User: How does a binder cover nonpolar side chains when charged ones sit right beside them? That is the problem at this site on the proteolytic domain of the Lon protease homolog from Acanthamoeba polyphaga mimivirus.

Target: TNMIGVINGLYATSVGMGGIVPIQIYKNFVGDKNDGSNLKLKITGNQKQVMRESVMCALTTAVNVLNNSIKSKILDKFPHGFHVHAPDGGTPKDGPSAGCAFTTAFVSAILGKKINRHVAMTGEIELTGKISKIGGLMLTTGAKKAGIKCVYICEDNKEDYEIIKKKSPELFQDGLEIKIVNHIIEIITDPNVI

Starting minibinder, 94 residues: SLTEAEKKREIKRSARIVVGKLAGFVDKKAARDLRRAERAVLADGNKENGEAFIEVYKRVTRKAFRRDSAAVTRFHRKNPEVQRNLFRIMTLVA

The two are predicted to dock like this:
Amino acid sequence: TNMIGVINGLYATSVGMGGIVPIQIYKNFVGDKNDGSNLKLKITGNQKQVMRESVMCALTTAVNVLNNSIKSKILDKFPHGFHVHAPDGGTPKDGPSAGCAFTTAFVSAILGKKINRHVAMTGEIELTGKISKIGGLMLTTGAKKAGIKCVYICEDNKEDYEIIKKKSPELFQDGLEIKIVNHIIEIITDPNVI
Amino acid sequence: SLTEAEKKREIKRSARIVVGKLAGFVDKKAARDLRRAERAVLADGNKENGEAFIEVYKRVTRKAFRRDSAAVTRFHRKNPEVQRNLFRIMTLVA
Repeated sequence: TNMIGVINGLYATSVGMGGIVPIQIYKNFVGDKNDGSNLKLKITGNQKQVMRESVMCALTTAVNVLNNSIKSKILDKFPHGFHVHAPDGGTPKDGPSAGCAFTTAFVSAILGKKINRHVAMTGEIELTGKISKIGGLMLTTGAKKAGIKCVYICEDNKEDYEIIKKKSPELFQDGLEIKIVNHIIEIITDPNVI
Repeated sequence: SLTEAEKKREIKRSARIVVGKLAGFVDKKAARDLRRAERAVLADGNKENGEAFIEVYKRVTRKAFRRDSAAVTRFHRKNPEVQRNLFRIMTLVA
């Protein structure tokens, strides 16, 4: 079912296989309280350094796009910050490509709004909210097997998508939709997402 | 932080901006639904009316997107204040 704080991110493996990681961002109930205005992050699921930095950028971006009145309430609602998990915990994960997914999941968790379980996305998040090009865009049958009906990609990856569509048209036979975005606001206001 | 009166004023202002642009883009029925939801917000910019406004926006834009997704994308990029102000309502009613 659609869940708050849970979003499908795309990833690629070193052997060229793509997959879906169901990123999970929940209120953290244990551990140290926030340090003044600093929201704490607990990160699990074998996330390596670049991905951990992407989580931090995503949190900042999510807070920045929110109204100032909500910003003051976030510390009250999340006194121990957030727990960010990326299953499966046995698979090392790295890279910036889940940035827009993390950002969307943070907005969902903060606002208490469910995310459509049939969407997935990939794109690096910039603090301005811009979604930038990722390297190694991979679309595979993994999205279909996970029940994904719509994938959001960065506008600067449109050429990569067109190449994939030409080389592997079977990936799109069942009506898999691709939506092109260039700013996080386009995702978090899209009724197909939240 | 905003007072309740300030929140209501901001919700009203944002709804006017959204409808002012979006009503001319969507079909006649959708435009009427948007203006009805806007009138409710203008009467009282409370959480319930703001949430109802958001749901009307979602319904009408989802319909428009199914008919012509490229047109909806171009509309929003030409009118970035629409999505920005919709999101403002979303955060104020949260």

Expert: It has to fit the nonpolar surface while leaving charges paired or wet. Here binder helix 5 lies against the target's V65, L66, I185 and T189, helix 3 meets the loop around P191, and helix 4 reaches E155 and E186. All structures and binding outcomes here are computed, not measured.

User: With the start as the template, what do K58F, F65W and Q83Y do?

Expert: K58 touches target P191 and hydrogen-bonds to I194's backbone, F65 rests on K179, and Q83 meets I185 and T189. The mutant shows a large predicted loss. Its pose is unreliable, so contacts cannot explain why.

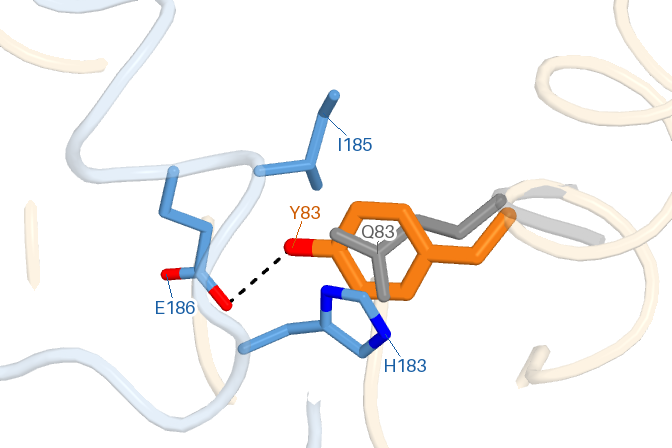
Q83Y near target H183, I185 and E186, with the old binder overlaid on the new pose (old side chain gray, new orange, target residues blue). These views use one predicted model apiece and draw its polar contacts as dashes; the description keeps to bonds found in a majority of the models.

User: What about R62V, R77Y and F87Y?

Expert: R62 holds target P191, R77 pairs with E155 and E186, and F87 fills the nonpolar patch around V65, L66 and I188. These swaps are predicted to impair binding severely. No dependable pose emerges, and none can be blamed alone.

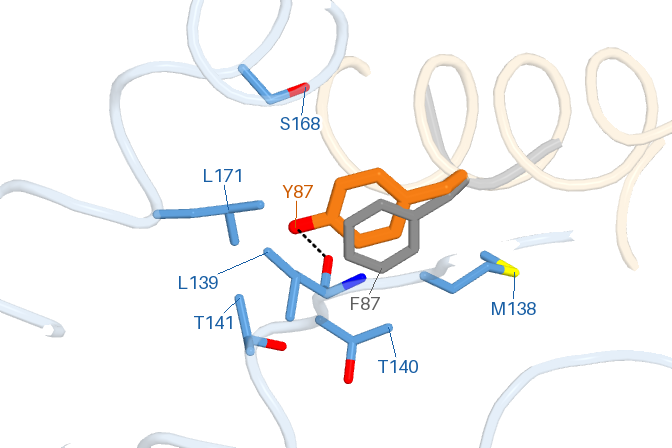
F87Y near target M138, L139 and L171, with the old binder overlaid on the new pose.

User: And F65Q with R84E?

Expert: F65 lies against target K179, while R84 on helix 5 has no steady partner. The predicted gain is large, and this becomes the template. Q65 hydrogen-bonds to target D190, E84 grazes I185, and binder T61 settles onto P191. An amide may suit this charged edge better than a ring, though the swaps are not separated.

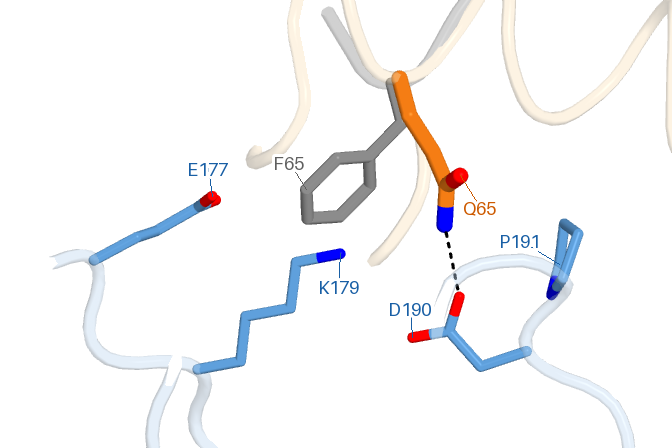
F65Q with target E177, K179, D190 and P191.

User: How do N46S, Q65M and Q83R fare?

Expert: Loop residue N46 is off the interface, Q65 bonds to target D190, and Q83 touches I185, E186 and T189. Predicted binding falls sharply. S46 stays unengaged, M65 rests on target P191, and R83 trades a hydrogen bond to T189 for a salt bridge with E186. Losing the D190 bond is a plausible cost.

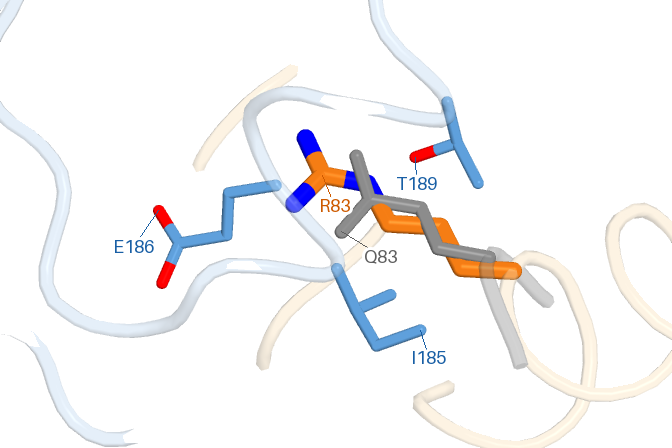
Q83R with target I185, E186 and T189.

User: Suppose the swaps are K58F, Q65H and L86H.

Expert: The old residues meet target P191, D190 and T189, respectively. A large predicted loss follows. The binder's placement is too uncertain to reveal a cause.

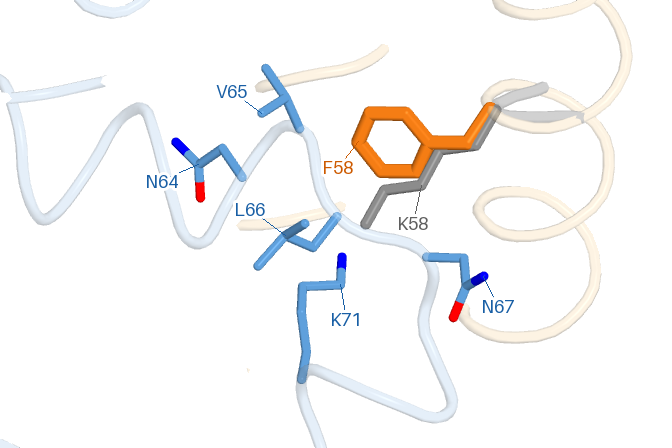
K58F near target N64, V65, L66 and N67, with the old binder overlaid on the new pose.

User: What happens with Q65R, Q83R and L86I?

Expert: Q65 bonds to target D190, while Q83 and L86 share T189. This combination is predicted to impair binding greatly. Without a trustworthy pose, the reason stays open.

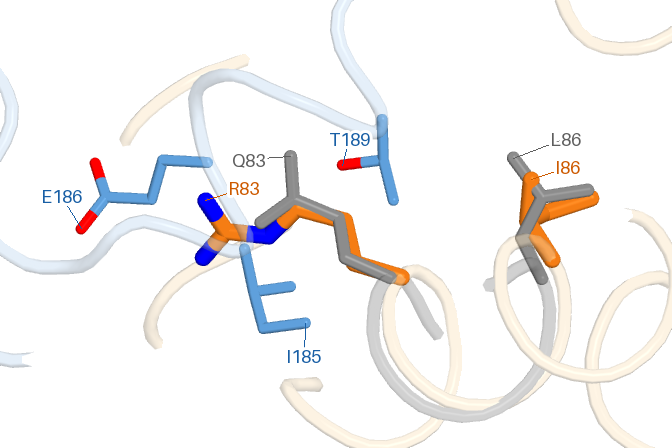
Q83R and L86I with target I185, E186 and T189.

User: And Q83R alongside F87L and T91V?

Expert: All sit on helix 5. Q83 bonds to target T189, F87 covers the nonpolar patch, and T91 touches L66 and bonds to N67. The result is a predicted gain and a new template. R83 keeps glutamine's contacts, L87 stays on the patch but releases target V107 and L111, and V91 meets L66 and I70. Aliphatic side chains may fit better here, although the credit is shared. Evidently Q83R need not cause a loss.

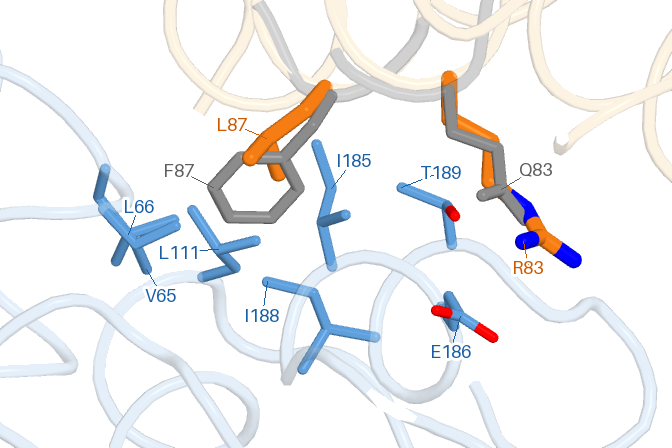
F87L and Q83R with target V65, L66, I185, E186, I188 and T189.

User: What do G45A, Q65R and R83A give?

Expert: G45 is in a loop off the interface, Q65 bonds to target D190, and R83 spans I185, E186 and T189. They give a large predicted loss. A45 makes no contact, R65 approaches the similarly charged target K179, and A83 reaches only T189. Binder L87 also loses some packing. Repulsion and thinner coverage could both contribute.

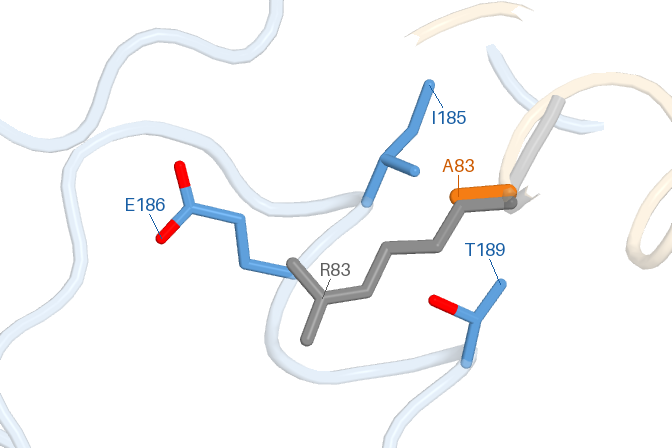
R83A with target I185, E186 and T189.

User: How about R77L with L92Y?

Expert: R77 forms salt bridges with target E155 and E186 and bonds to I180's backbone, while L92 has no regular partner. The pair is predicted to impair binding. L77 disengages, and Y92 only brushes target S69 and K73. Leucine's inability to pair with the acids is the likely cost.

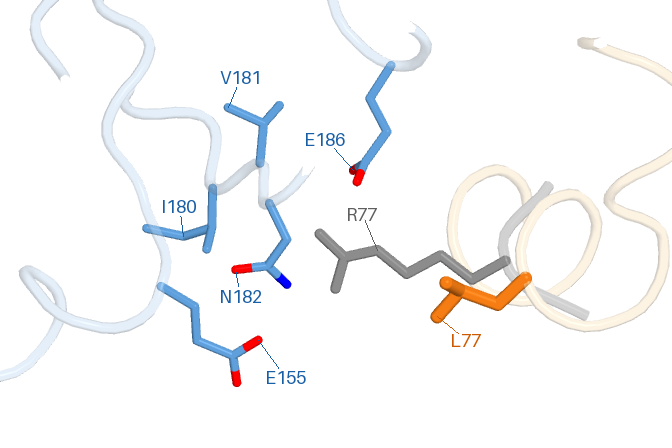
R77L with target E155, I180 and E186.

User: What does D68N do alone?

Expert: D68 sits in a loop without steady target contact. Predicted binding is about unchanged. N68 is equally unengaged, which may be why, and new links from binder S69 and R83 to target E177 and E186 bring no evident benefit.

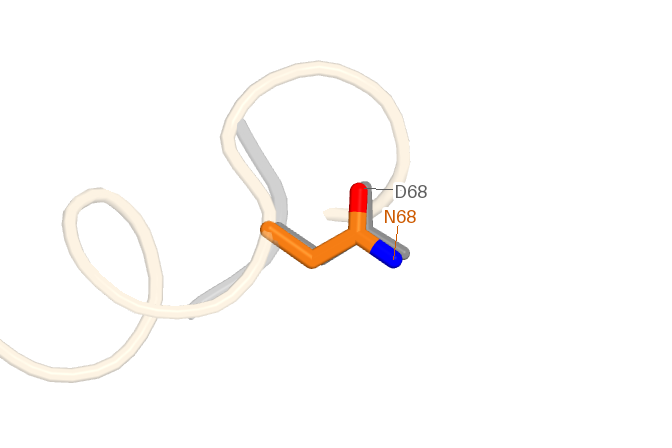
D68N, with no target residue near enough to draw.

User: And N46D with V91T?

Expert: N46 has no target partner, and V91 touches target L66 and I70. The prediction stays level. D46 remains free and T91 keeps I70, so the similarly shaped threonine seems an adequate substitute.

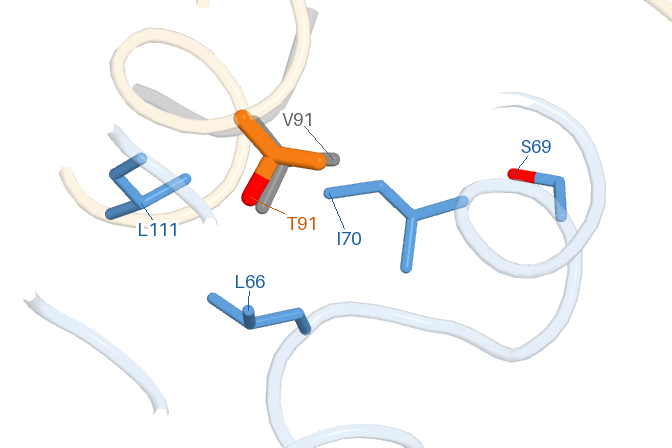
V91T with target L66, S69, I70 and L111.

User: What about R62F?

Expert: R62, on helix 3, leans on target P191. Neither gain nor loss is predicted. F62 covers P191 and N192, suggesting that packing here needs no positive charge.

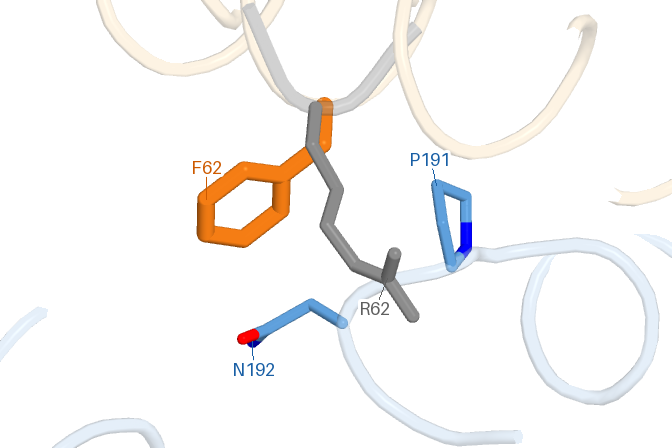
R62F with target P191 and N192.

User: How do Y57Q, R77N and E84V compare?

Expert: Y57 skims target T189 and P191, R77 pairs with E155 and E186, and E84 rests on I185. The mutant carries a predicted loss. Q57 and N77 lack steady contacts, and V84 scarcely reaches I185. Lost salt bridges again look relevant, though neither R77 swap is tested alone.

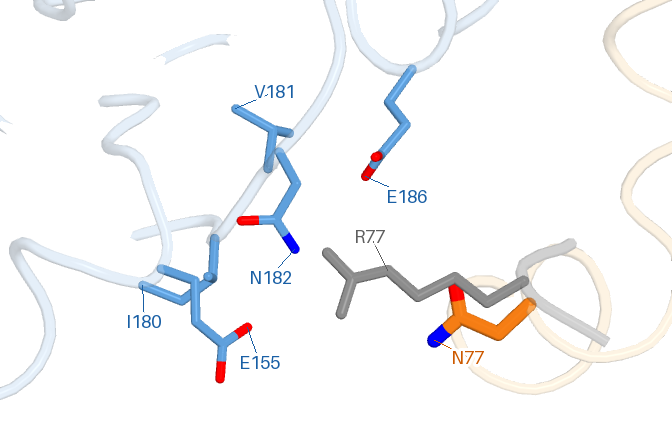
R77N with target E155, I180 and E186.

User: And T61I with R88Q?

Expert: T61 sits against target P191, and R88 lightly touches N67 and S69. Predicted binding holds steady. I61 keeps P191 and Q88 still grazes N67, so the new residues apparently do much the same job.

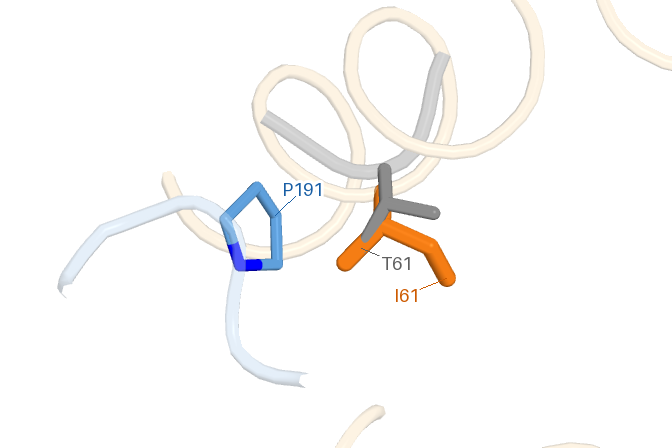
T61I with target P191.

User: What does L86Y do?

Expert: L86, on helix 5, rests on target T189. This single swap is predicted to improve binding and joins the template. Y86 keeps that contact and binder M90 now reaches T189 too, while R83 leaves target I185. The broader ring may cover the surface more fully.

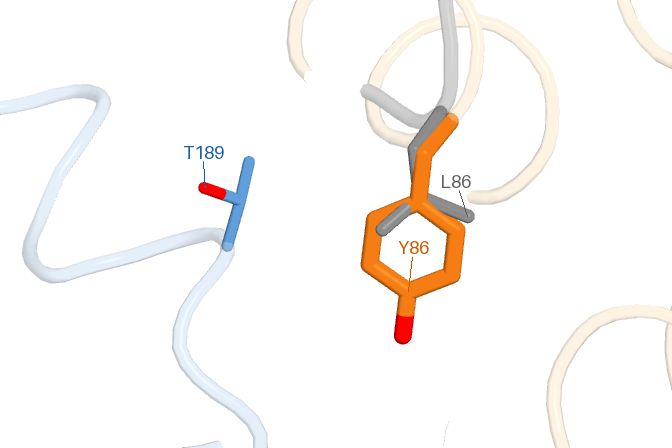
L86Y with target T189.

User: How does K58R fare?

Expert: K58 lies along target P191. The swap is predicted to be neutral. R58 keeps P191 and bonds to I194's backbone, but binder L87 loses target L66 and I185, perhaps offsetting that bond.

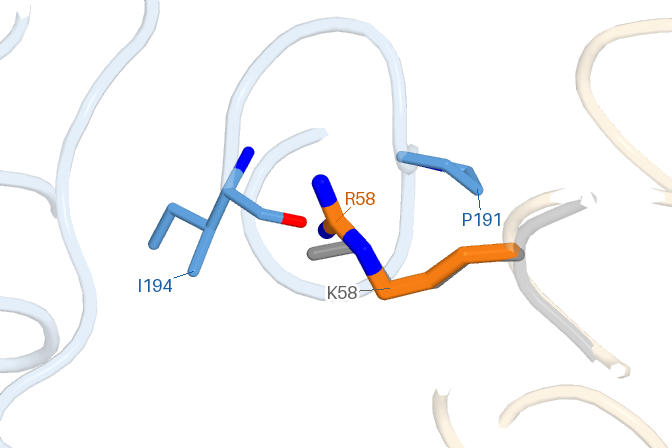
K58R with target P191 and I194.

User: What about R83T with L87Y?

Expert: R83 touches target E186 and T189, and L87 occupies the nonpolar patch. The predicted loss is large. T83 keeps only T189, while Y87 extends to target V107 and L111, so wider contact is no guarantee. Burying a hydroxyl may be costly, as may shortening binder residue 83.

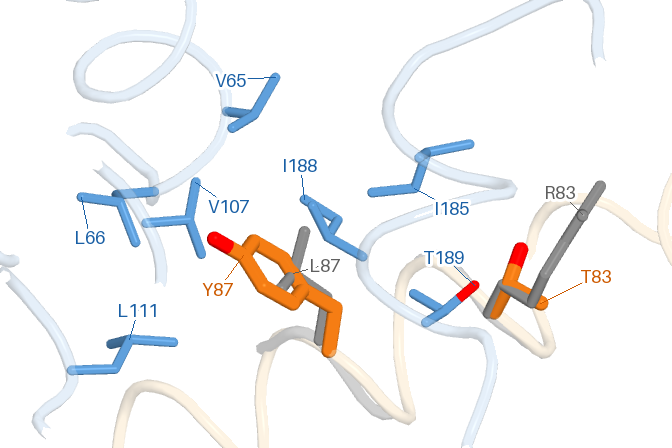
L87Y and R83T with target V65, L66, V107, L111, I188 and T189.

User: And E84M?

Expert: E84 lies against target I185. There is no appreciable predicted change. M84 touches the same residue, suggesting that the negative charge is dispensable.

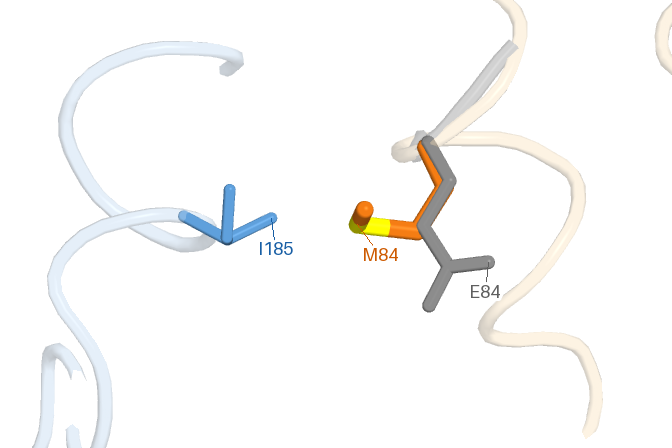
E84M with target I185.

User: What do Q65K, S69G and A94D do?

Expert: Q65 bonds to target D190, binder S69 brushes E177 and K179, and A94 touches L111 and bonds through its backbone to K73. Together they are predicted to impair binding. K65 forms a salt bridge with target D190 but sits near K179, G69 loses contact, and D94 adds salt bridges with target K73 and K77. Repulsion at K179, or glycine loosening helix 4, may outweigh the new pairs.

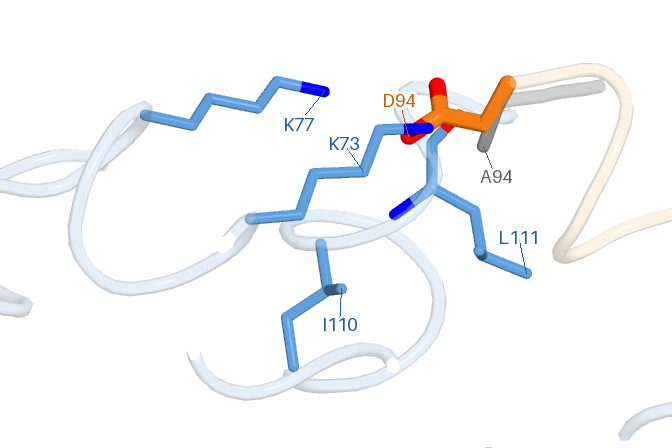
A94D with target K73, K77, I110 and L111.

User: Which design ranks best overall?

Expert: The template carrying F65Q, Q83R, R84E, L86Y, F87L and T91V does, with a large predicted gain over the start and a confidently modelled interface.

Its sequence: SLTEAEKKREIKRSARIVVGKLAGFVDKKAARDLRRAERAVLADGNKENGEAFIEVYKRVTRKAQRRDSAAVTRFHRKNPEVRENYLRIMVLVA

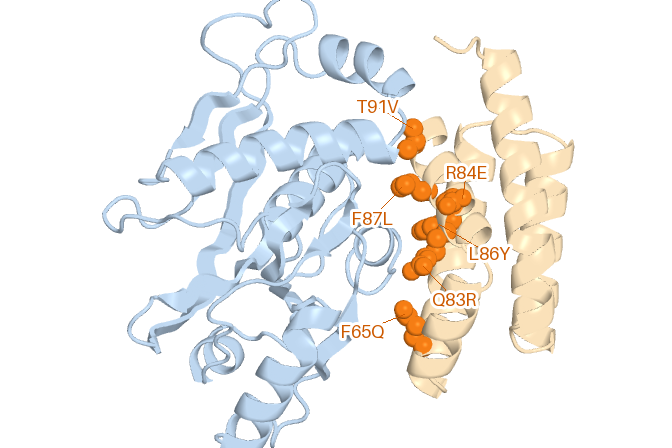
The whole final complex, with the target pale blue, the binder pale orange and side chains that differ from the start as orange spheres.

User: So what does this target want from a binder?

Expert: The predictions favor a helix 5 that covers the nonpolar patch, with leucine at binder position 87 against target V65, L66, I185 and I188, and valine or threonine at 91. Over target T189, they favor a long polar side chain at binder position 83 and tyrosine at 86, the only gain traced to a single swap.

On helix 3, they favor neutral glutamine at 65, which can bond to target D190 without repelling K179. Binder positions 58, 61 and 62 surround target P191 and tolerate some variation. Arginine at 77 seems worth keeping, although its salt bridges are not steady contacts in the final model.

The swaps to avoid are those that put a positive charge at 65, a short side chain at 83 or tyrosine at 87, or that remove R77. Each warning is an inference from predicted losses in mutants carrying several swaps.